# Editing a minibinder against a GIY-YIG domain protein

The target is a GIY-YIG domain-containing protein from Pseudomonadaceae.

Target sequence: MDIESIQIIPIEASDPKSFISDLKKIFESKEAEDAKSVVYFFLSKRPIPRLKSESRILYIGKTINTLKQRWLPNVEKLNSKNNRAFYEHIIQSYGGLQIGYIRSTDPRADERAAFKKYMETHLEFPPKSKVG

Starting binder: SKKKEKILFKEAKKVAKEIGVKISDKDLRKIVREAERIVKRNKRYLGNLSIAYKMVVVLNVLFKYLRKKGIKVPNIASIFERVFQEMKEKYN

In silico complex, binder last:
């Protein structure tokens, strides 16, 4: 999976104090409403260091629904103490937080392939992955 | 499987020896079992992993354990890369 194939929603979260409201704007957007059946990515604007190389990918997920349906009701879950600290750091130190996606006819299989490619490339999982 | 667990333990013990850290066999087996639990709990994301990928999970758990004990290991990336490649060639 090539990061160049990831479609990035133009609205980003660039202020650590307001990233929850910025994420709501992202997931309310036309792009998020139209992004149905996808593998999706939480991205830093600048790459973060990994065991091998670096990556902008913070989290990989999938949905058979739209991004809006998947995430707009759930953005507040990112306001937990640990998530807030992490994403505020990403915005402050790595330039911002973006949401991207790739349309897929089989999001479960493509999510799995993305995780495997990430591990093959970086020898670890994305930092917000629940695999570790 | 117990056969794969023995392989993972043997390889993890080789890595511990290579990096010069003392870790009991009991603790090393706990690390391997934890890695296997992680793979099992996350089968939806991971599917069926070959033993080389499982070994990467083992190494992640091992180095997290070492970091919590304040043990710093240089050149972690090169260790992971070499071990991953060796396991792929030996076991597919």
């Amino acid at each position: 999976m090539d990061i160049e194939s990831i479609q990035i929603i133009p609205i980003e979260a660039s202020d650590p104090k307001s990233f929850i409201s910025d994420l709501k704007k992202i997931f309310e957007s036309k792009e998020a409403e139209d992004a149905k059946s996808v593998v999706y990515f939480f991205l830093s604007k600048r790459p973060i260091p990994r065991l091998k190389s670096e990556s902008r990918i913070l989290y990989i997920g999938k949905t058979i629904n739209t991004l809006k349906q998947r995430w707009l009701p759930n953005v507040e879950k990112l306001n937990s103490k640990n998530n807030r600290a992490f994403y505020e750091h990403i915005i402050q130190s790595y330039g911002g937080l973006q949401i991207g996606y790739i349309r897929s006819t089989d999001p479960r299989a493509d999510e799995r392939a993305a995780f495997k490619k990430y591990m093959e490339t970086h020898l670890e999982f994305p930092p917000k992955s629940k695999v570790g | 499987s117990k056969k794969k667990e023995k392989i993972l333990f043997k390889e993890a013990k080789k890595v511990a020896k290579e990096i010069g850290v003392k870790i009991s066999d009991k603790d090393l087996r706990k690390i391997v079992r934890e890695a296997e639990r992680i793979v099992k709990r996350n089968k939806r994301y991971l599917g069926n992993l070959s033993i080389a990928y499982k070994m990467v999970v083992v190494l992640n758990v091992l180095f997290k354990y070492l970091r919590k004990k304040g043990i710093k290991v240089p050149n972690i990336a090169s260790i992971f890369e070499r071990v991953f490649q060796e396991m792929k060639e030996k076991y597919n």

All structures and binding outcomes described here are computed predictions, not measurements.

## The binder's central loop and helix 3

The first design makes the edits L46A + Q85F, and the predicted effect is negative. Binder L46, in the central loop, grazes target R112, K116, F125 and V131, while Q85 in helix 4 has no stable partner. The variant cannot be placed reliably, so neither edit can be singled out.

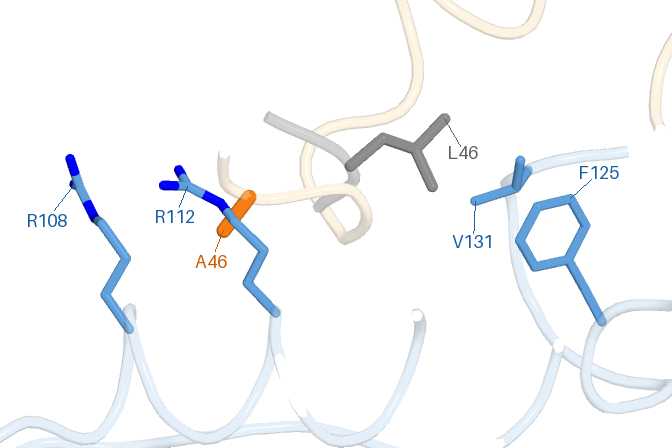
L46A laid onto the earlier pose near target R108, R112, F125 and V131, with the old side chain gray, the new one orange and target residues blue. Here and below, any dashes link polar atoms that lie close in one sampled model; the text counts only contacts that most of the models share.

For Y53H + N60R in helix 3, the predicted effect is neutral. Histidine keeps the tyrosine's contact with target M119 and adds E120. Arginine exchanges a hydrogen bond to the target's L123 backbone for a salt bridge with E124, perhaps an even trade.

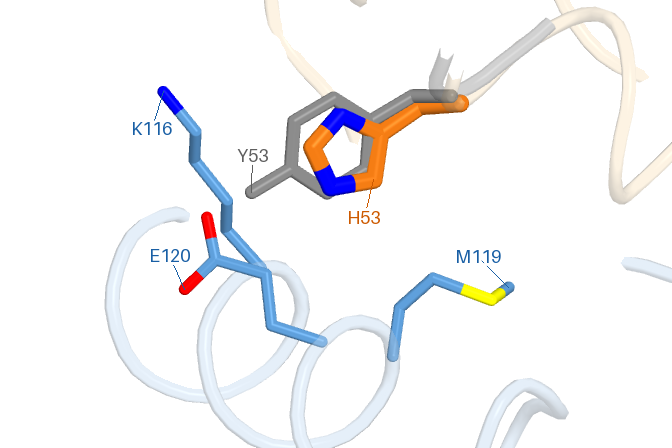
Y53H beside target K116, M119 and E120.

G47W + V57F has a negative predicted effect, so the starting binder remains the working design. Its loop residue G47 brushes target R112, and V57 in helix 3 rests against target F125. The larger rings may crowd these sites, but there is no dependable pose to confirm it.

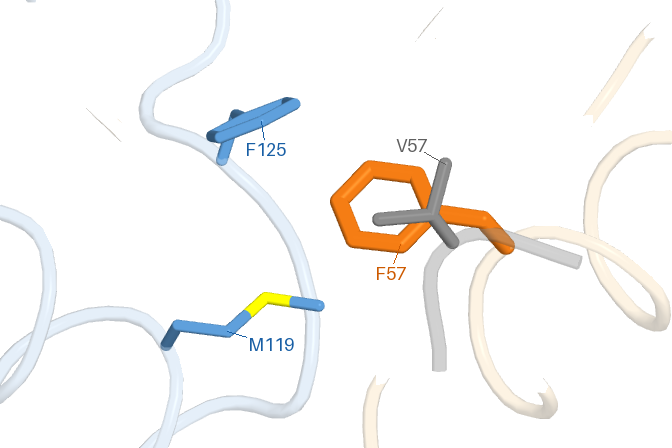
V57F with target M119 and F125.

With the loop edits R44D + Y45R, the predicted effect is strongly positive, and this becomes the working design. R44 puts a positive charge near target K62, whereas aspartate forms a salt bridge with target R108 and keeps the backbone hydrogen bond to R112. Y45 only leans on target E111. Arginine adds a salt bridge to that residue, lies against target F115, and hydrogen bonds to Y59 and the S129 backbone. Better charge matching probably explains the gain, though the two edits' shares are unknown.

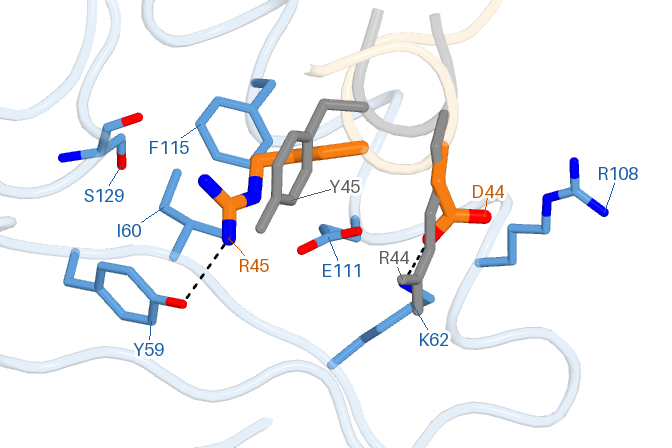
R44D + Y45R among target Y59, K62, R108, E111, F115 and S129.

Next comes R45K + L46R, whose predicted effect is strongly negative. In the working design, R45 holds a polar network and L46 sits against target F115 and F125. The variant has no reliable pose. Lysine keeps the charge but may be unable to reproduce arginine's hydrogen bonds, and a charge at binder position 46 may suit the aromatic surface poorly.

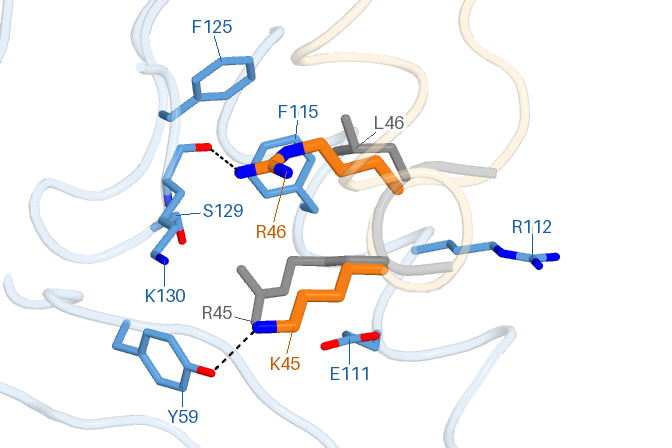
R45K + L46R near target Y59, E111, F115, F125 and S129.

The pairing R41I + L46R gives a negative predicted effect. R46 still meets target F115 but loses F125, while I41 in helix 2 gives up a faint contact with target K130. Binder R45 gains a hydrogen bond to the target's I60 backbone, apparently too little to offset the lost packing.

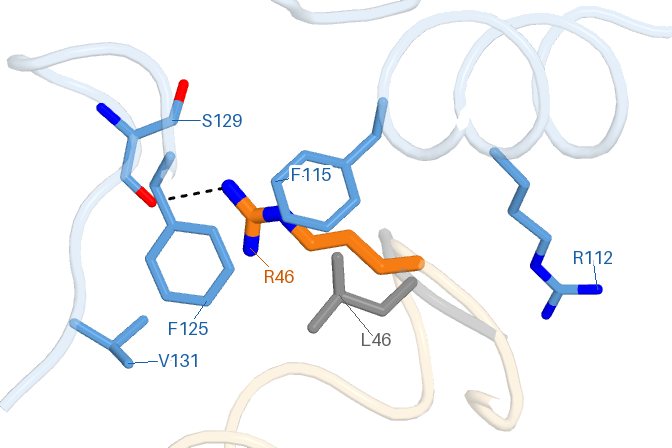
L46R with target R112, F115, F125, S129 and V131.

The single edit Y53L has a positive predicted effect and joins the working design. Tyrosine contacts target K116 and M119, and leucine contacts M119 and E120. A compact aliphatic side chain may fit this target helix better. Reaching E120 is unlikely to be the whole reason, since histidine does so too. Other contacts also shift: binder I38 gains target G132, while V56 and V57 lose target M119 and F125, respectively.

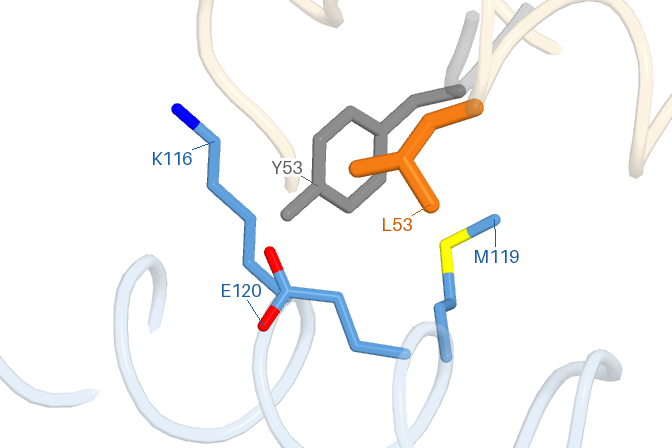
Y53L beside target K116, M119 and E120.

## Helices 3 and 4 around target L123

For F80E in helix 4, the predicted effect is neutral, and the edit is not kept. Phenylalanine covers target L51 and L123, which glutamate scarcely reaches. Even a plausible hydrophobic contact, it seems, can be dispensable.

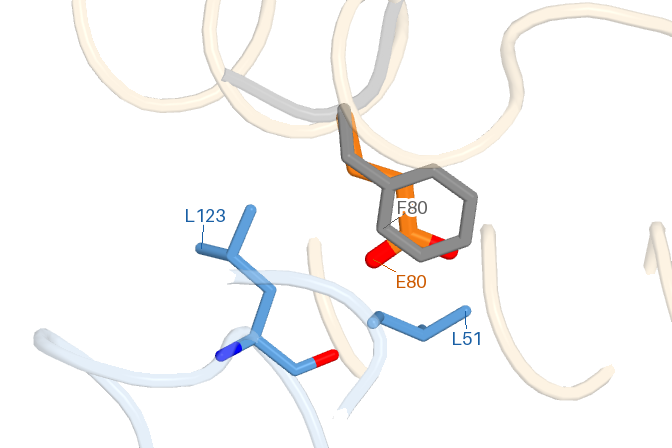
F80E with target L51 and L123.

V56I + K64L in helix 3 also has a neutral predicted effect and is set aside. Isoleucine meets target L123 just as valine does. Leucine drops the hydrogen bond from K64 to the target's G132 backbone, which suggests that this bond contributes little.

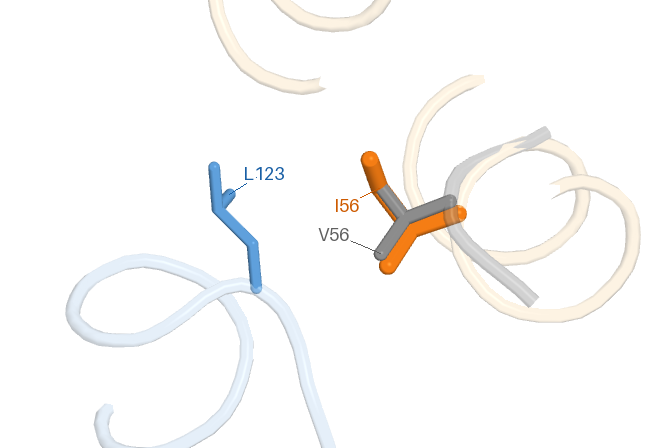
V56I next to target L123.

## The loops and helix 4

The predicted effect of K43P + V83S is positive, and both edits enter the working design. In the central loop, K43 only skims target R112, while P43 makes a backbone hydrogen bond to it in place of the one from D44. Binder L46 and V56 gain target M119, and R45 bonds to the target's I60 backbone while losing its packing against E111. Proline may steady a useful loop shape. Position 83 in helix 4 has no lasting target contact before or after, but an indirect contribution remains possible.

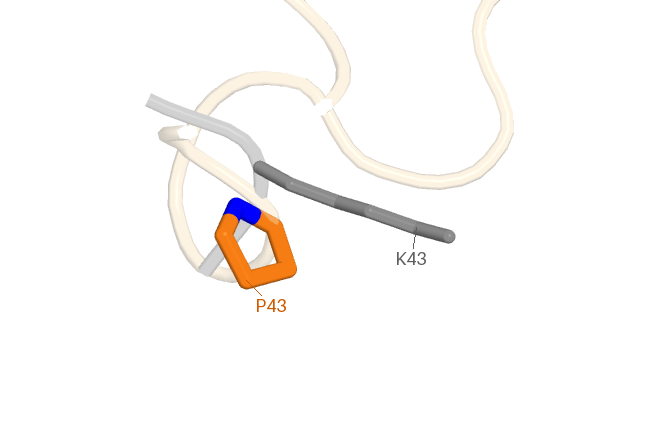
The binder edit K43P.

L46E + F80Y produces a strongly negative predicted effect. L46 now nestles among target F115, M119, F125 and V131, and glutamate holds none of them, probably because burying a charge there is costly. Y80 keeps target L51 but loses L123, and binder N60 loses its hydrogen bond to that residue's backbone.

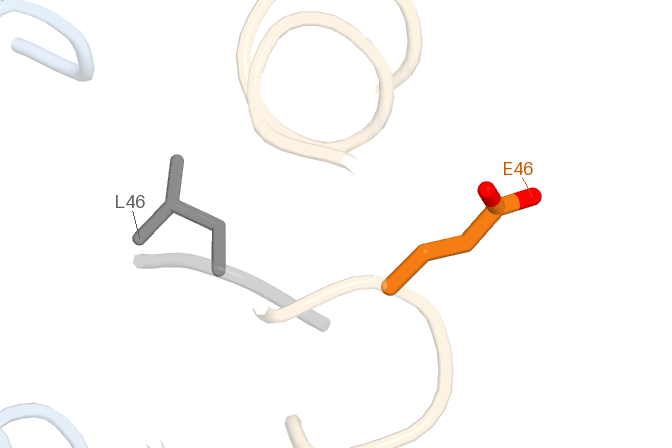
L46E, with the old binder laid onto the new pose.

With K72Y + F80I, the predicted effect is neutral and the working design stands. Binder position 72, in a loop, does not engage the target with either side chain. I80 retains target L123 but not L51, again suggesting some tolerance at this position.

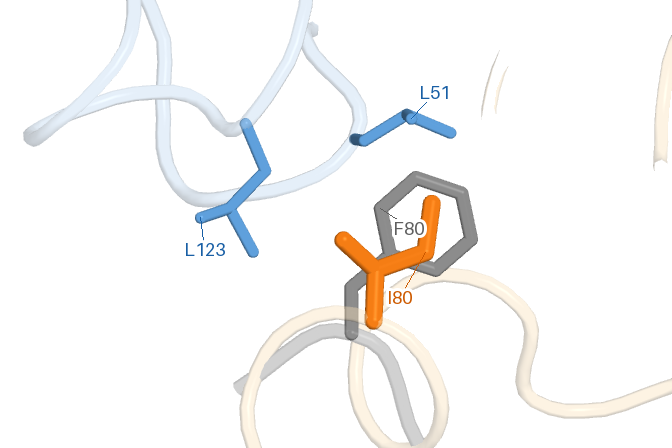
F80I with target L51 and L123.

Two helix 4 edits, F80Y + E81V, have a negative predicted effect. Tyrosine here keeps both target L51 and L123. Valine also touches L123, but gives up the salt bridge from E81 to target K52. Given the tolerance at position 80, the lost bridge is the likelier cause, although binder I38, V56 and V57 also lose contacts.

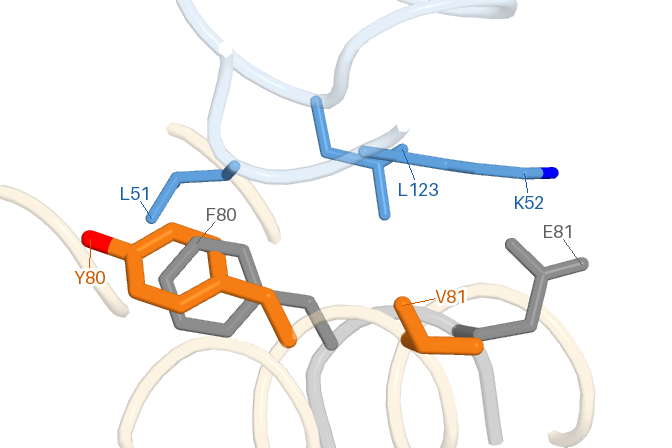
F80Y + E81V near target L51, K52 and L123.

## The target's C-terminal tail and L51–K52 loop

For N42M in the central loop, the predicted effect is negative. Both side chains lie against target V131, but only asparagine hydrogen bonds to its backbone. Methionine lacks the side-chain amide, so packing alone appears insufficient here. Binder V56 also loses target M119.

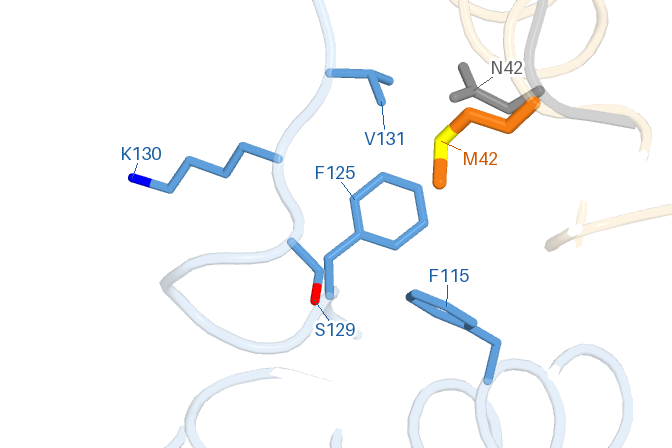
N42M with target F115, F125, S129, K130 and V131.

N60M + E81L, spanning helices 3 and 4, has a strongly negative predicted effect. These edits remove the groups that hydrogen bond to the target's L123 backbone and pair with K52. Losing both polar links could explain the result, but the variant cannot be positioned with confidence.

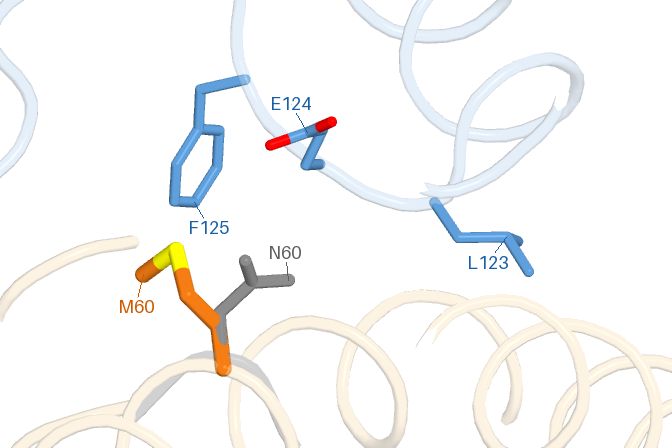
N60M laid onto the earlier pose beside target L123, E124 and F125.

The design carrying L46Q + I76R shows a strongly negative predicted effect. In helix 4, arginine preserves the isoleucine's contact with target L51. Glutamine, however, loses the whole hydrophobic patch, and the hydrogen bonds from binder P43 and R45 to target R112 and Y59 vanish. Even an uncharged polar residue at position 46 may therefore unsettle the loop.

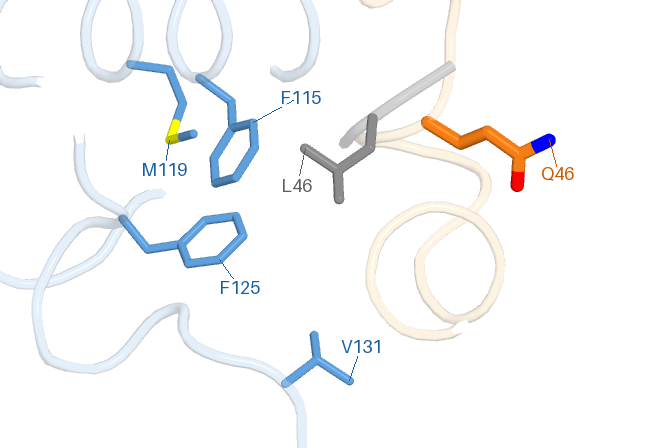
L46Q with target F115, M119, F125 and V131.

## The whole interface

The best design carries R44D + Y45R, Y53L and K43P + V83S. Relative to the start, their combined predicted effect is strongly positive.

Final binder: SKKKEKILFKEAKKVAKEIGVKISDKDLRKIVREAERIVKRNPDRLGNLSIALKMVVVLNVLFKYLRKKGIKVPNIASIFERSFQEMKEKYN

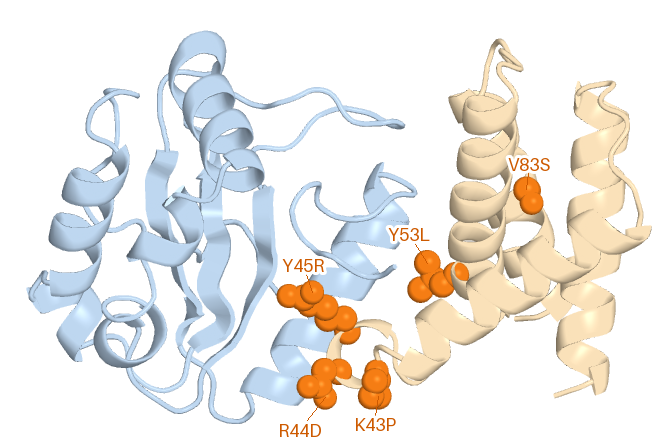
The final complex, with the target pale blue, the binder pale orange and side chains that differ from the start as orange spheres.

The predictions favor a central loop that matches the target's charges: acidic D44 facing target K62 and R108, and R45 pairing with target E111 while hydrogen bonding to Y59 and the I60 backbone. Around these, they favor the amide of N42 at target V131, P43 at target R112, and hydrophobic L46 among target F115, M119, F125 and V131.

On the helices, they favor leucine at binder position 53 against target M119, a polar side chain at 60 near target L123 and E124, and an acid at 81 for target K52. Position 80 appears more permissive.

They argue against small, polar or charged replacements for L46, although every such edit is tested alongside another. Designs that add bulk at both 47 and 57 also fare worse, as do those that put hydrophobic side chains in place of binder N42, N60 or E81.